Reshaping a nanobody interface on bacterial PurS

The surface that the nanobody covers on PurS, a subunit of bacterial phosphoribosylformylglycinamidine synthase, is made of strands flanked by a helix and by loops. It mixes acidic and basic side chains with aromatic and aliphatic ones. All structures here are modeled, so every effect on binding is a prediction and not a measurement.

The target sequence is: MMVTVTFCSFALSLFCFSPMKYIAEIDIMPQKEILDPQGKAVKLGLHNLHMDTIDNVRIGKHIRLEVEADSEVQARETVDSACRQLLANLIMEEYSFSLHTA

The starting nanobody is: EVQLQASGGGLVQAGGSLRLSCAASRSLYEFFAMGWYRQAPGKQRELVASIRLSGRTDYPDSVKGRFAISRDNAENTVYLQMNSLKPEDTAVYYCNTYNSYGEDFWGQGTQVTVSS

Predicted structure:
């Protein structure tokens, strides 16, 4: 159980005590120009199951996460930094994301 | 619905400069890549510059060193700075974005004319 209170102001305001929560929806895919070995292995497996009309399988990941921030701008910067530093392999992958309030 | 509005074209003397702008109706963070293409009469549309959200840029040899792509994520706008313009750069310039679903979105285009 947590009590969320937003601290909004100067001096002794008790009206606001916590930052806003945002949800990020992050897509990470292999770069278009780079072979996707996982996608090729999946395509082979599907063809072995006689689904020969399936082609061009590309496999990535979707990450949903929450971030606390004072503004949407700050939230976007935090998520962008997380993608660049950890969540995406920028040598092999590319990323994009959207935000919405929790 | 993604809408792209390109602007900044015009007539310029050879050796001059122009800066193109492309305003997106969505956050630029929603796209893997943004770029500029051009098409001269009788020629195929060709890539001029691209920038990925990661920051990687790509240019063909014909413009490398003269053109620079950049973006302003706060204003959802992509720029193309074109320096040392040549008559061969005369074309309609189109901005483009590309998302995680493999979809391309195109602006209307802006005419650039370089007089000799």
């Amino acid at each position: 159980m947590m009590v969320t209170v937003t601290f909004c102001s100067f001096a002794l305001s008790l009206f606001c005590f916590s930052p806003m929560k945002y949800i990020a929806e992050i897509d990470i895919m292999p770069q278009k120009e780079i072979l996707d070995p996982q996608g090729k292995a999946v395509k082979l497996g599907l063809h072995n199951l006689h689904m020969d009309t399936i082609d061009n399988v590309r496999i990535g990941k979707h990450i949903r996460l929450e971030v606390e921030a004072d503004s949407e701008v700050q939230a976007r910067e935090t998520v962008d930094s997380a993608c660049r530093q950890l969540l995406a392999n920028l040598i092999m992958e590319e990323y994009s994301f959207s935000l919405h309030t929790a | 619905e993604v809408q792209l509005q390109a602007s900044g074209g015009g007539l310029v003397q050879a050796g001059g400069s122009l800066r193109l702008s492309c305003a997106a109706s969505r956050s630029l963070y929603e796209f893997f890549a943004m770029g500029w293409y051009r098409q001269a009469p009788g020629k195929q549309r060709e890539l001029v510059a691209s920038i990925r959200l990661s920051g990687r840029t790509d240019y063909p040899d014909s413009v490398k060193g003269r053109f620079a792509i950049s973006r302003d994520n706060a204003e959802n706008t992509v720029y193309l700075q074109m320096n040392s313009l040549k008559p061969e750069d005369t074309a309609v310039y189109y901005c483009n974005t590309y998302n995680s679903y493999g979809e391309d979105f195109w602006g209307q285009g802006t005419q650039v004319t370089v007089s000799s």

Numbering is sequential along each chain and follows no antibody scheme. At the start, the binder's CDR1 lays Y29 against target R76, D80 and F97, and F32 against the strands. In CDR2, R52 pairs with target E94, while L53 and S54 rest on target Y95 and L90. In CDR3, Y98 meets target K32, and S100 hydrogen-bonds to target D27. Each round makes replacements in the binder and compares the result with the parent, the best design so far.

Round 1 makes F32M in CDR1, and the variant is expected to be a stronger binder. The phenylalanine lies against target M29, E94, Y95 and S96. Methionine gives up S96 but reaches D27 and I28, which suggests that a flexible nonpolar chain fits across these strands better than a rigid ring. Although binder R52 loses its hydrogen bond to target Q31, this design becomes the parent.

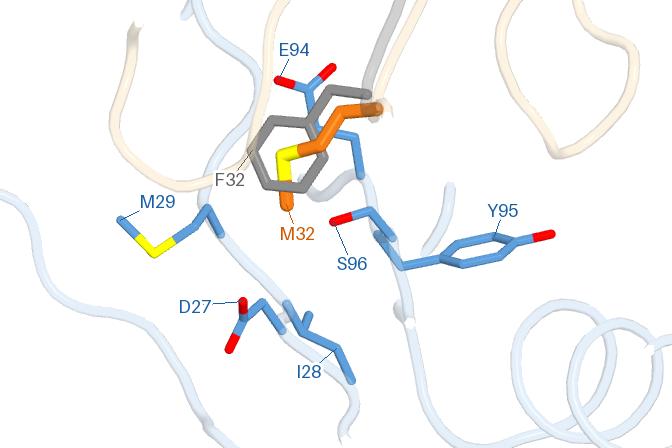
F32M near target D27, I28, M29, E94, Y95 and S96, with the old side chain gray, the new one orange and target residues blue. These views use one predicted model apiece and draw its polar contacts as dashes; the text counts only contacts that most of the models share.

Round 2 combines S27Y/S54T/Y98F, giving what is expected to be a much weaker binder. In the parent, binder S27 grazes target R76, S54 rests on L90, and Y98 hydrogen-bonds to E94. Phenylalanine lacks the hydroxyl for that bond, but the variant has no reliable pose, so the cause stays open.

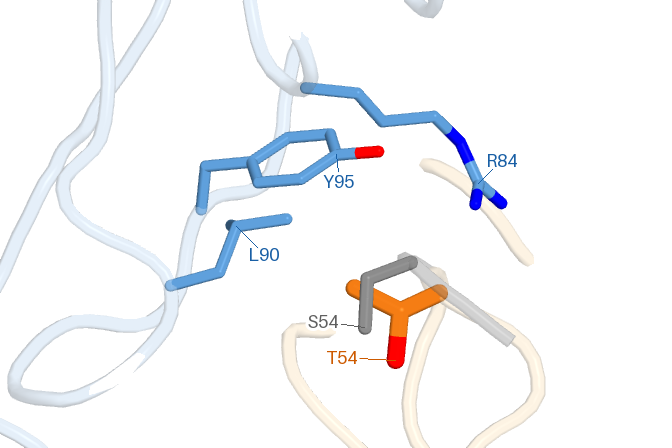
S54T beside target R84, L90 and Y95.

With R52Y in round 3, a much weaker binder is expected. The arginine forms a salt bridge with target E94, which neutral tyrosine cannot supply. The model finds no convincing placement for the variant, but this lone replacement suggests that position 52 needs a positive charge or tolerates a ring poorly.

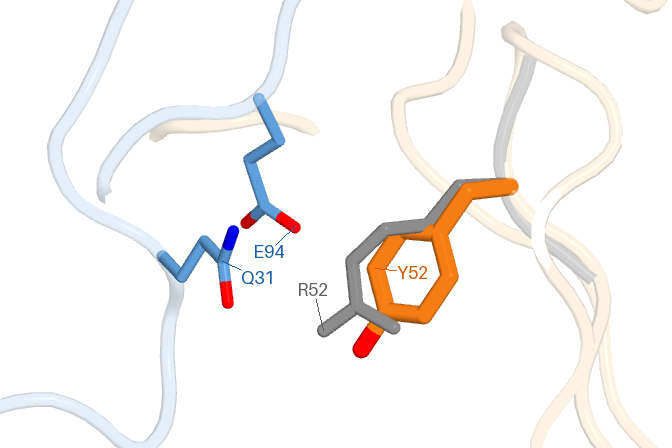
R52Y, laid onto the parent's pose, near target Q31 and E94.

Round 4 tries F31L/L53F/S100D, which is expected to bind much more weakly. Binder F31 only brushes the target, L53 lies on target Y95, and S100 bonds to target D27. An aspartate facing D27 could be repelled, although no dependable pose emerges to show this.

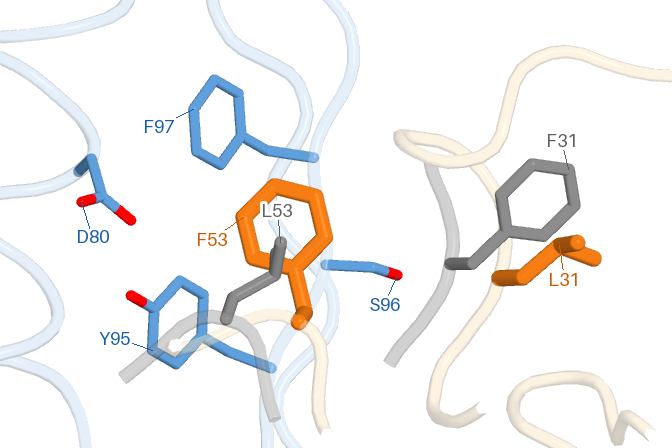
L53F and F31L near target D80, Y95, S96 and F97.

S54E, in round 5, is expected to make a much weaker binder. The serine touches target L90, whereas glutamate spreads against R84, L90 and Y95 without forming a salt bridge to R84. The added contact probably means crowding, or a charge held against nonpolar groups without a partner.

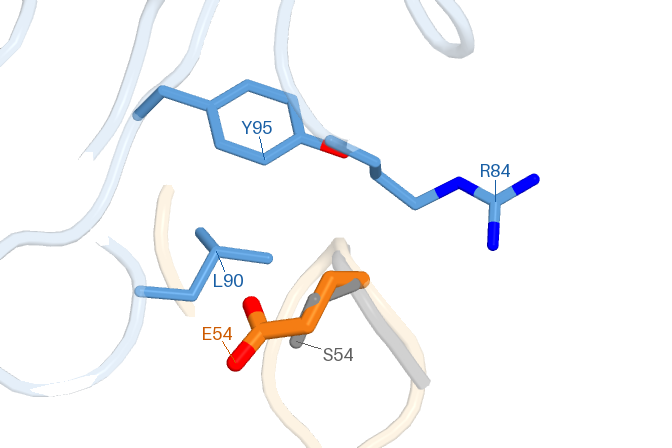
S54E among target R84, L90 and Y95.

Round 6 introduces A33E/D58T/Y98R, and a stronger binder is expected. In CDR3, R98 turns the tyrosine's hydrogen bond with target E94 into a salt bridge and still lies along target K32, despite their like charges. In CDR1, where alanine had no steady contact, binder E33 pairs with K32, though it also approaches the target's own E33. Position 58 stays off the interface. The new charge pairs plausibly explain the gain, and all three replacements are carried forward.

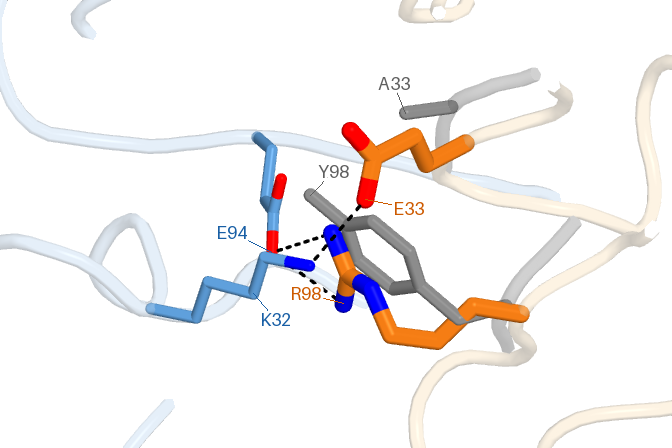
Y98R and A33E near target K32 and E94.

In round 7, R52Q/S54F/R98A is expected to be a much weaker binder. Binder R52, which in this parent bridges to target E33 and E94, gives way to a glutamine that only hydrogen-bonds to E94, and A98 loses touch with the target. F54 keeps the backbone bond that serine now makes to target R84, and extends to E94. Stripping positive charge from around E94 is a likely cost, though the bulky ring may contribute.

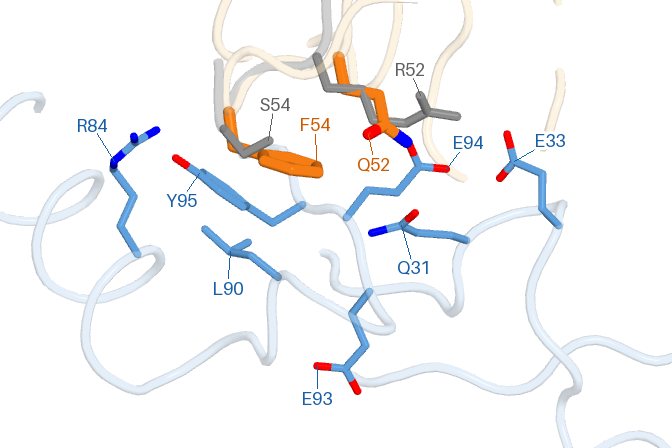
S54F and R52Q near target E33, R84, L90 and E94.

Round 8 alters CDR2 with R52K/L53N/R56Y, yielding what is expected to be a stronger binder. K52 keeps the salt bridges to target E33 and E94 and hydrogen-bonds to Q31, a partner that position 56 gives up as it leaves the interface. Where leucine only leaned on target Y95, N53 also bonds to that residue's backbone with its side chain, and to R84 and Y95 with its own backbone. Binder Y29 gains a hydrogen bond to target D80 as well. An amide suits exposed strand backbone, but the credit cannot be divided, and the whole set enters the parent.

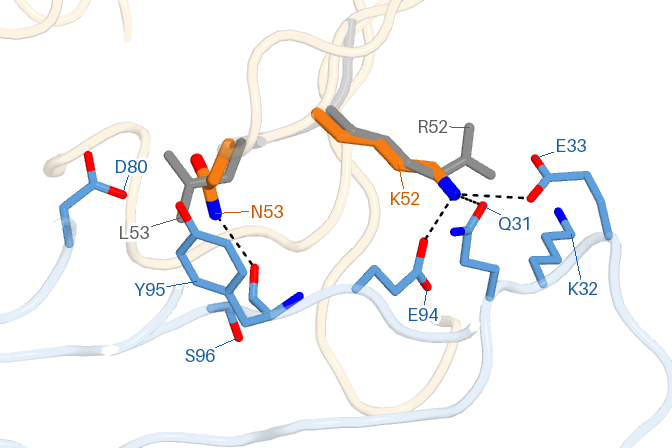
R52K and L53N near target Q31, E33, E94 and Y95.

Round 9 tests F31W/S54N/R98G, which is expected to bind much more weakly. Binder W31 skims target Y95 and S96 just as phenylalanine does. N54 stays on L90 but loses the backbone bond to R84, and G98 gives up both K32 and the salt bridge to E94. Either loss could account for the decline.

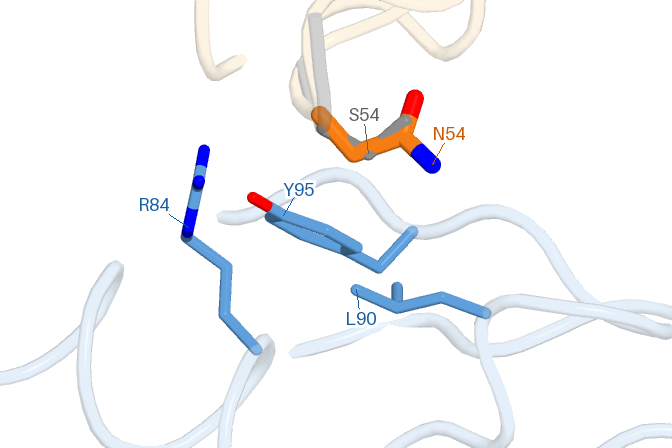
S54N beside target R84, L90 and Y95.

For F31M/M32R/N53I in round 10, the expectation is a much weaker binder. Binder M31 has no steady contact, and R32 retains only target M29 and E94 from the methionine's broad footprint. I53 rests on Y95 without the asparagine's hydrogen bonds, and binder Y29 loses its bond to D80. The binder appears less closely seated on the strands.

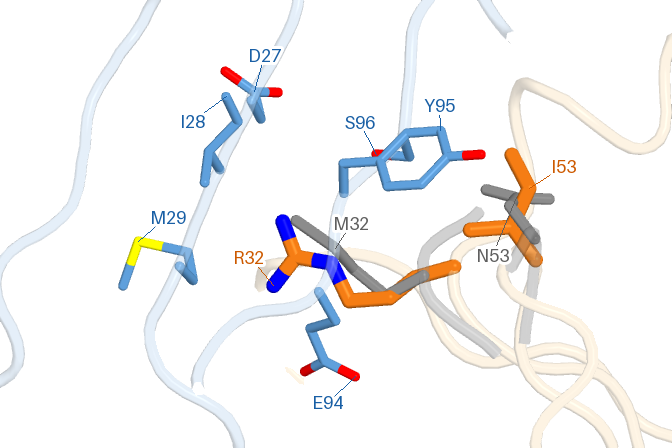
M32R and N53I near target D27, M29, E94 and Y95.

Round 11 brings Y29F/N53S/R98E, and the product is expected to be a much weaker binder. Its pose is uncertain, so only the chemistry offers clues. F29 lacks a hydroxyl for target D80, S53 may be too short to reach the Y95 backbone, and E98 puts an acid where arginine paired with target E94.

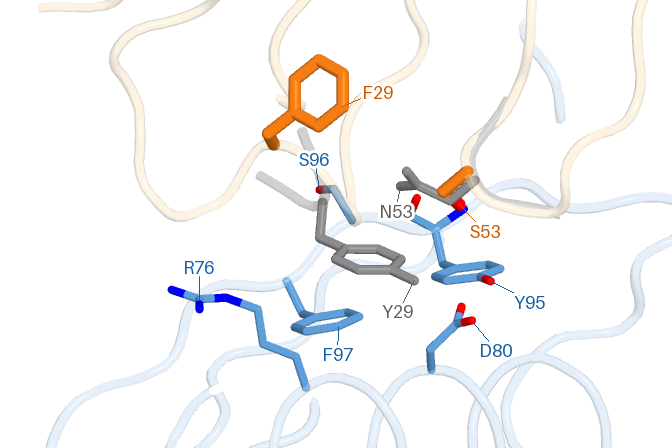
N53S and Y29F, laid onto the parent's pose, near target R76, D80, Y95 and F97.

Round 12, M32Y/S54D/R98Q, is expected to produce a much weaker binder. It returns a ring to the methionine's site on the strands, sets an acid by target L90, and removes a charge that pairs with target E94. Each is a plausible liability, but the complex cannot be modeled with confidence.

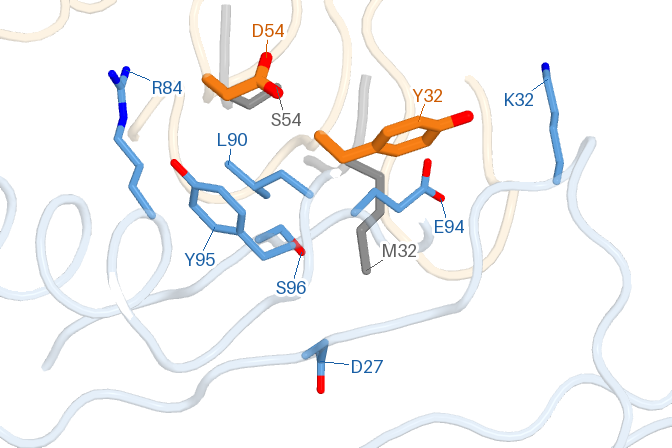
M32Y and S54D near target D27, R84, L90, E94 and Y95.

In round 13, M32R/K52R/N53I is expected to bind much more weakly. Binder R32 forms a salt bridge to target E94 but abandons the rest of the methionine's contacts, while positions 52 and 98 both lose their bridges to E94. The new arginine may be competing for the same acid. I53 drops the hydrogen bonds to target Y95, and binder Y29 its bond to D80. A new bond from binder Y101 to target D27 evidently does not compensate.

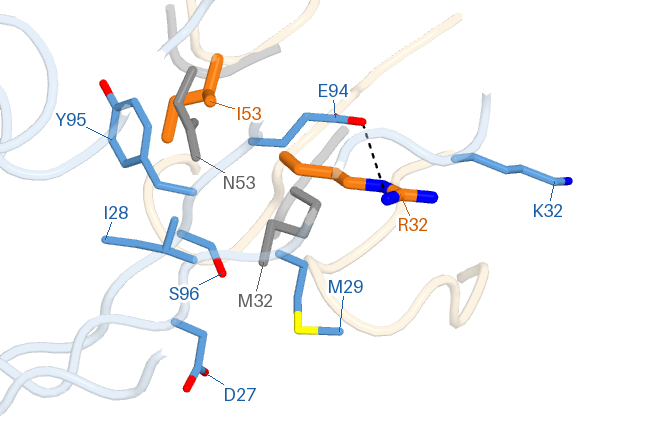
M32R and N53I near target D27, M29, E94 and Y95.

R98K alone, in round 14, is expected to give a weaker binder. Arginine lies along target K32 and bridges to E94, whereas lysine merely grazes K32. The charge is unchanged, so arginine's longer reach and broad guanidinium group seem to matter.

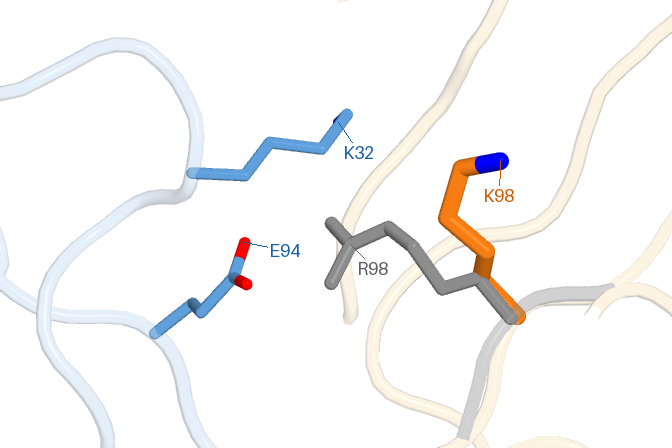
R98K near target K32 and E94.

Round 15 changes CDR1 with S27D/E30Y/F31R, and a much weaker binder is expected. In the parent, binder E30 touches target S98 and pairs backbone to backbone with F97, while S27 and F31 are peripheral. The variant has no trustworthy pose, and the old contacts do not explain so large a decline.

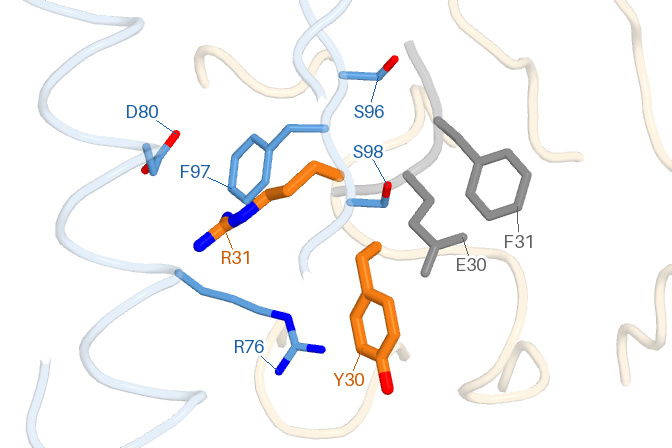
E30Y and F31R, laid onto the parent's pose, near target R76, S96, F97 and S98.

Round 16 makes F31L/N53L/S100A, which is expected to be a weaker binder. Binder L31 stays marginal. L53 touches target Y95 and F97 but no longer bonds to Y95, A100 touches D27 without serine's hydrogen bond, and Y29 loses its bond to D80. Nonpolar contact seems a poor substitute for these polar links.

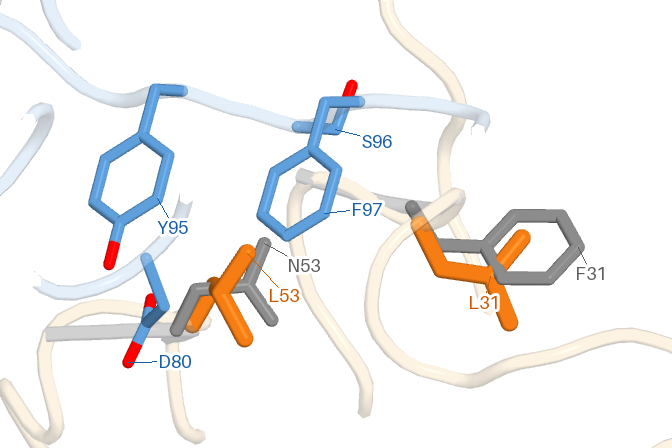
N53L and F31L near target D80, Y95, S96 and F97.

With E33L/S54A/R98K in round 17, a weaker binder is expected. Binder E33, no longer paired with target K32 in this parent, is replaced by a leucine that avoids the repulsion from target E33 but makes no steady contact. A54 preserves the serine's contacts, although binder N53 loses its backbone bond to target Y95. K98 again misses E94, and given round 14, that replacement may be enough to explain the result.

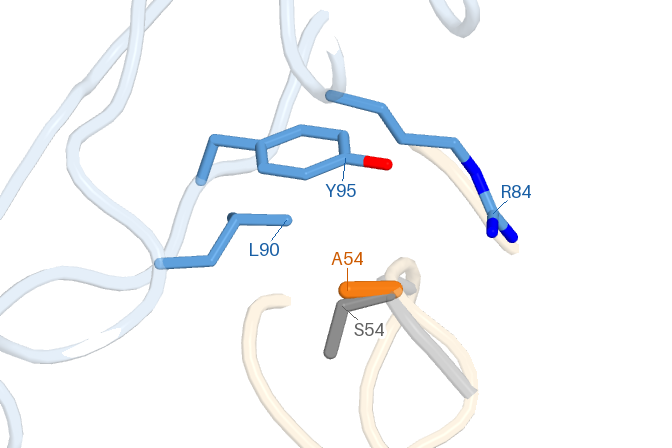
S54A beside target R84, L90 and Y95.

The best design overall comes from round 8 and carries F32M/A33E/R52K/L53N/R56Y/D58T/Y98R. It has a confidently modeled interface and is expected to be a much stronger binder than the starting nanobody.

Its sequence is: EVQLQASGGGLVQAGGSLRLSCAASRSLYEFMEMGWYRQAPGKQRELVASIKNSGYTTYPDSVKGRFAISRDNAENTVYLQMNSLKPEDTAVYYCNTRNSYGEDFWGQGTQVTVSS

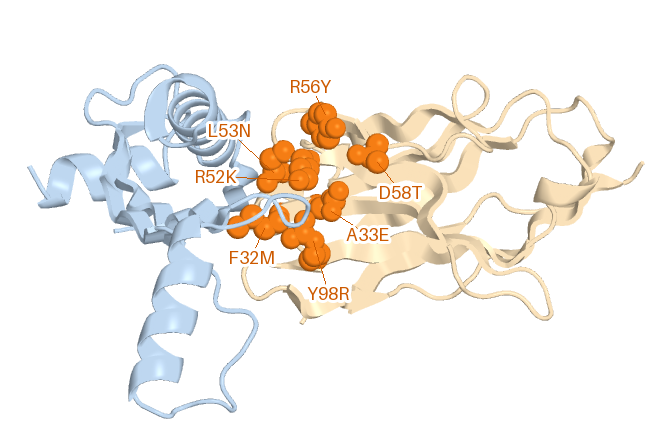
The whole final complex, with the target pale blue, the binder pale orange and the side chains that differ from the start as orange spheres.

The predictions favor a binder that answers target E94 with positive charge from both CDR2 and CDR3: lysine or arginine at position 52, and arginine in preference to lysine at 98. Across the strands they favor a flexible nonpolar methionine at 32, and beside target L90 a small residue such as serine at 54. With less certainty, because these positions change only in combination, they favor asparagine at 53 for the target Y95 backbone, tyrosine at 29 for D80 and F97, and serine at 100 for D27, with the backbone of residues 29 and 30 held against target F97. They argue against a ring at 52, an acid or a bulky group at 54, arginine at 32, and any replacement at 98 that gives up its hold on target E94.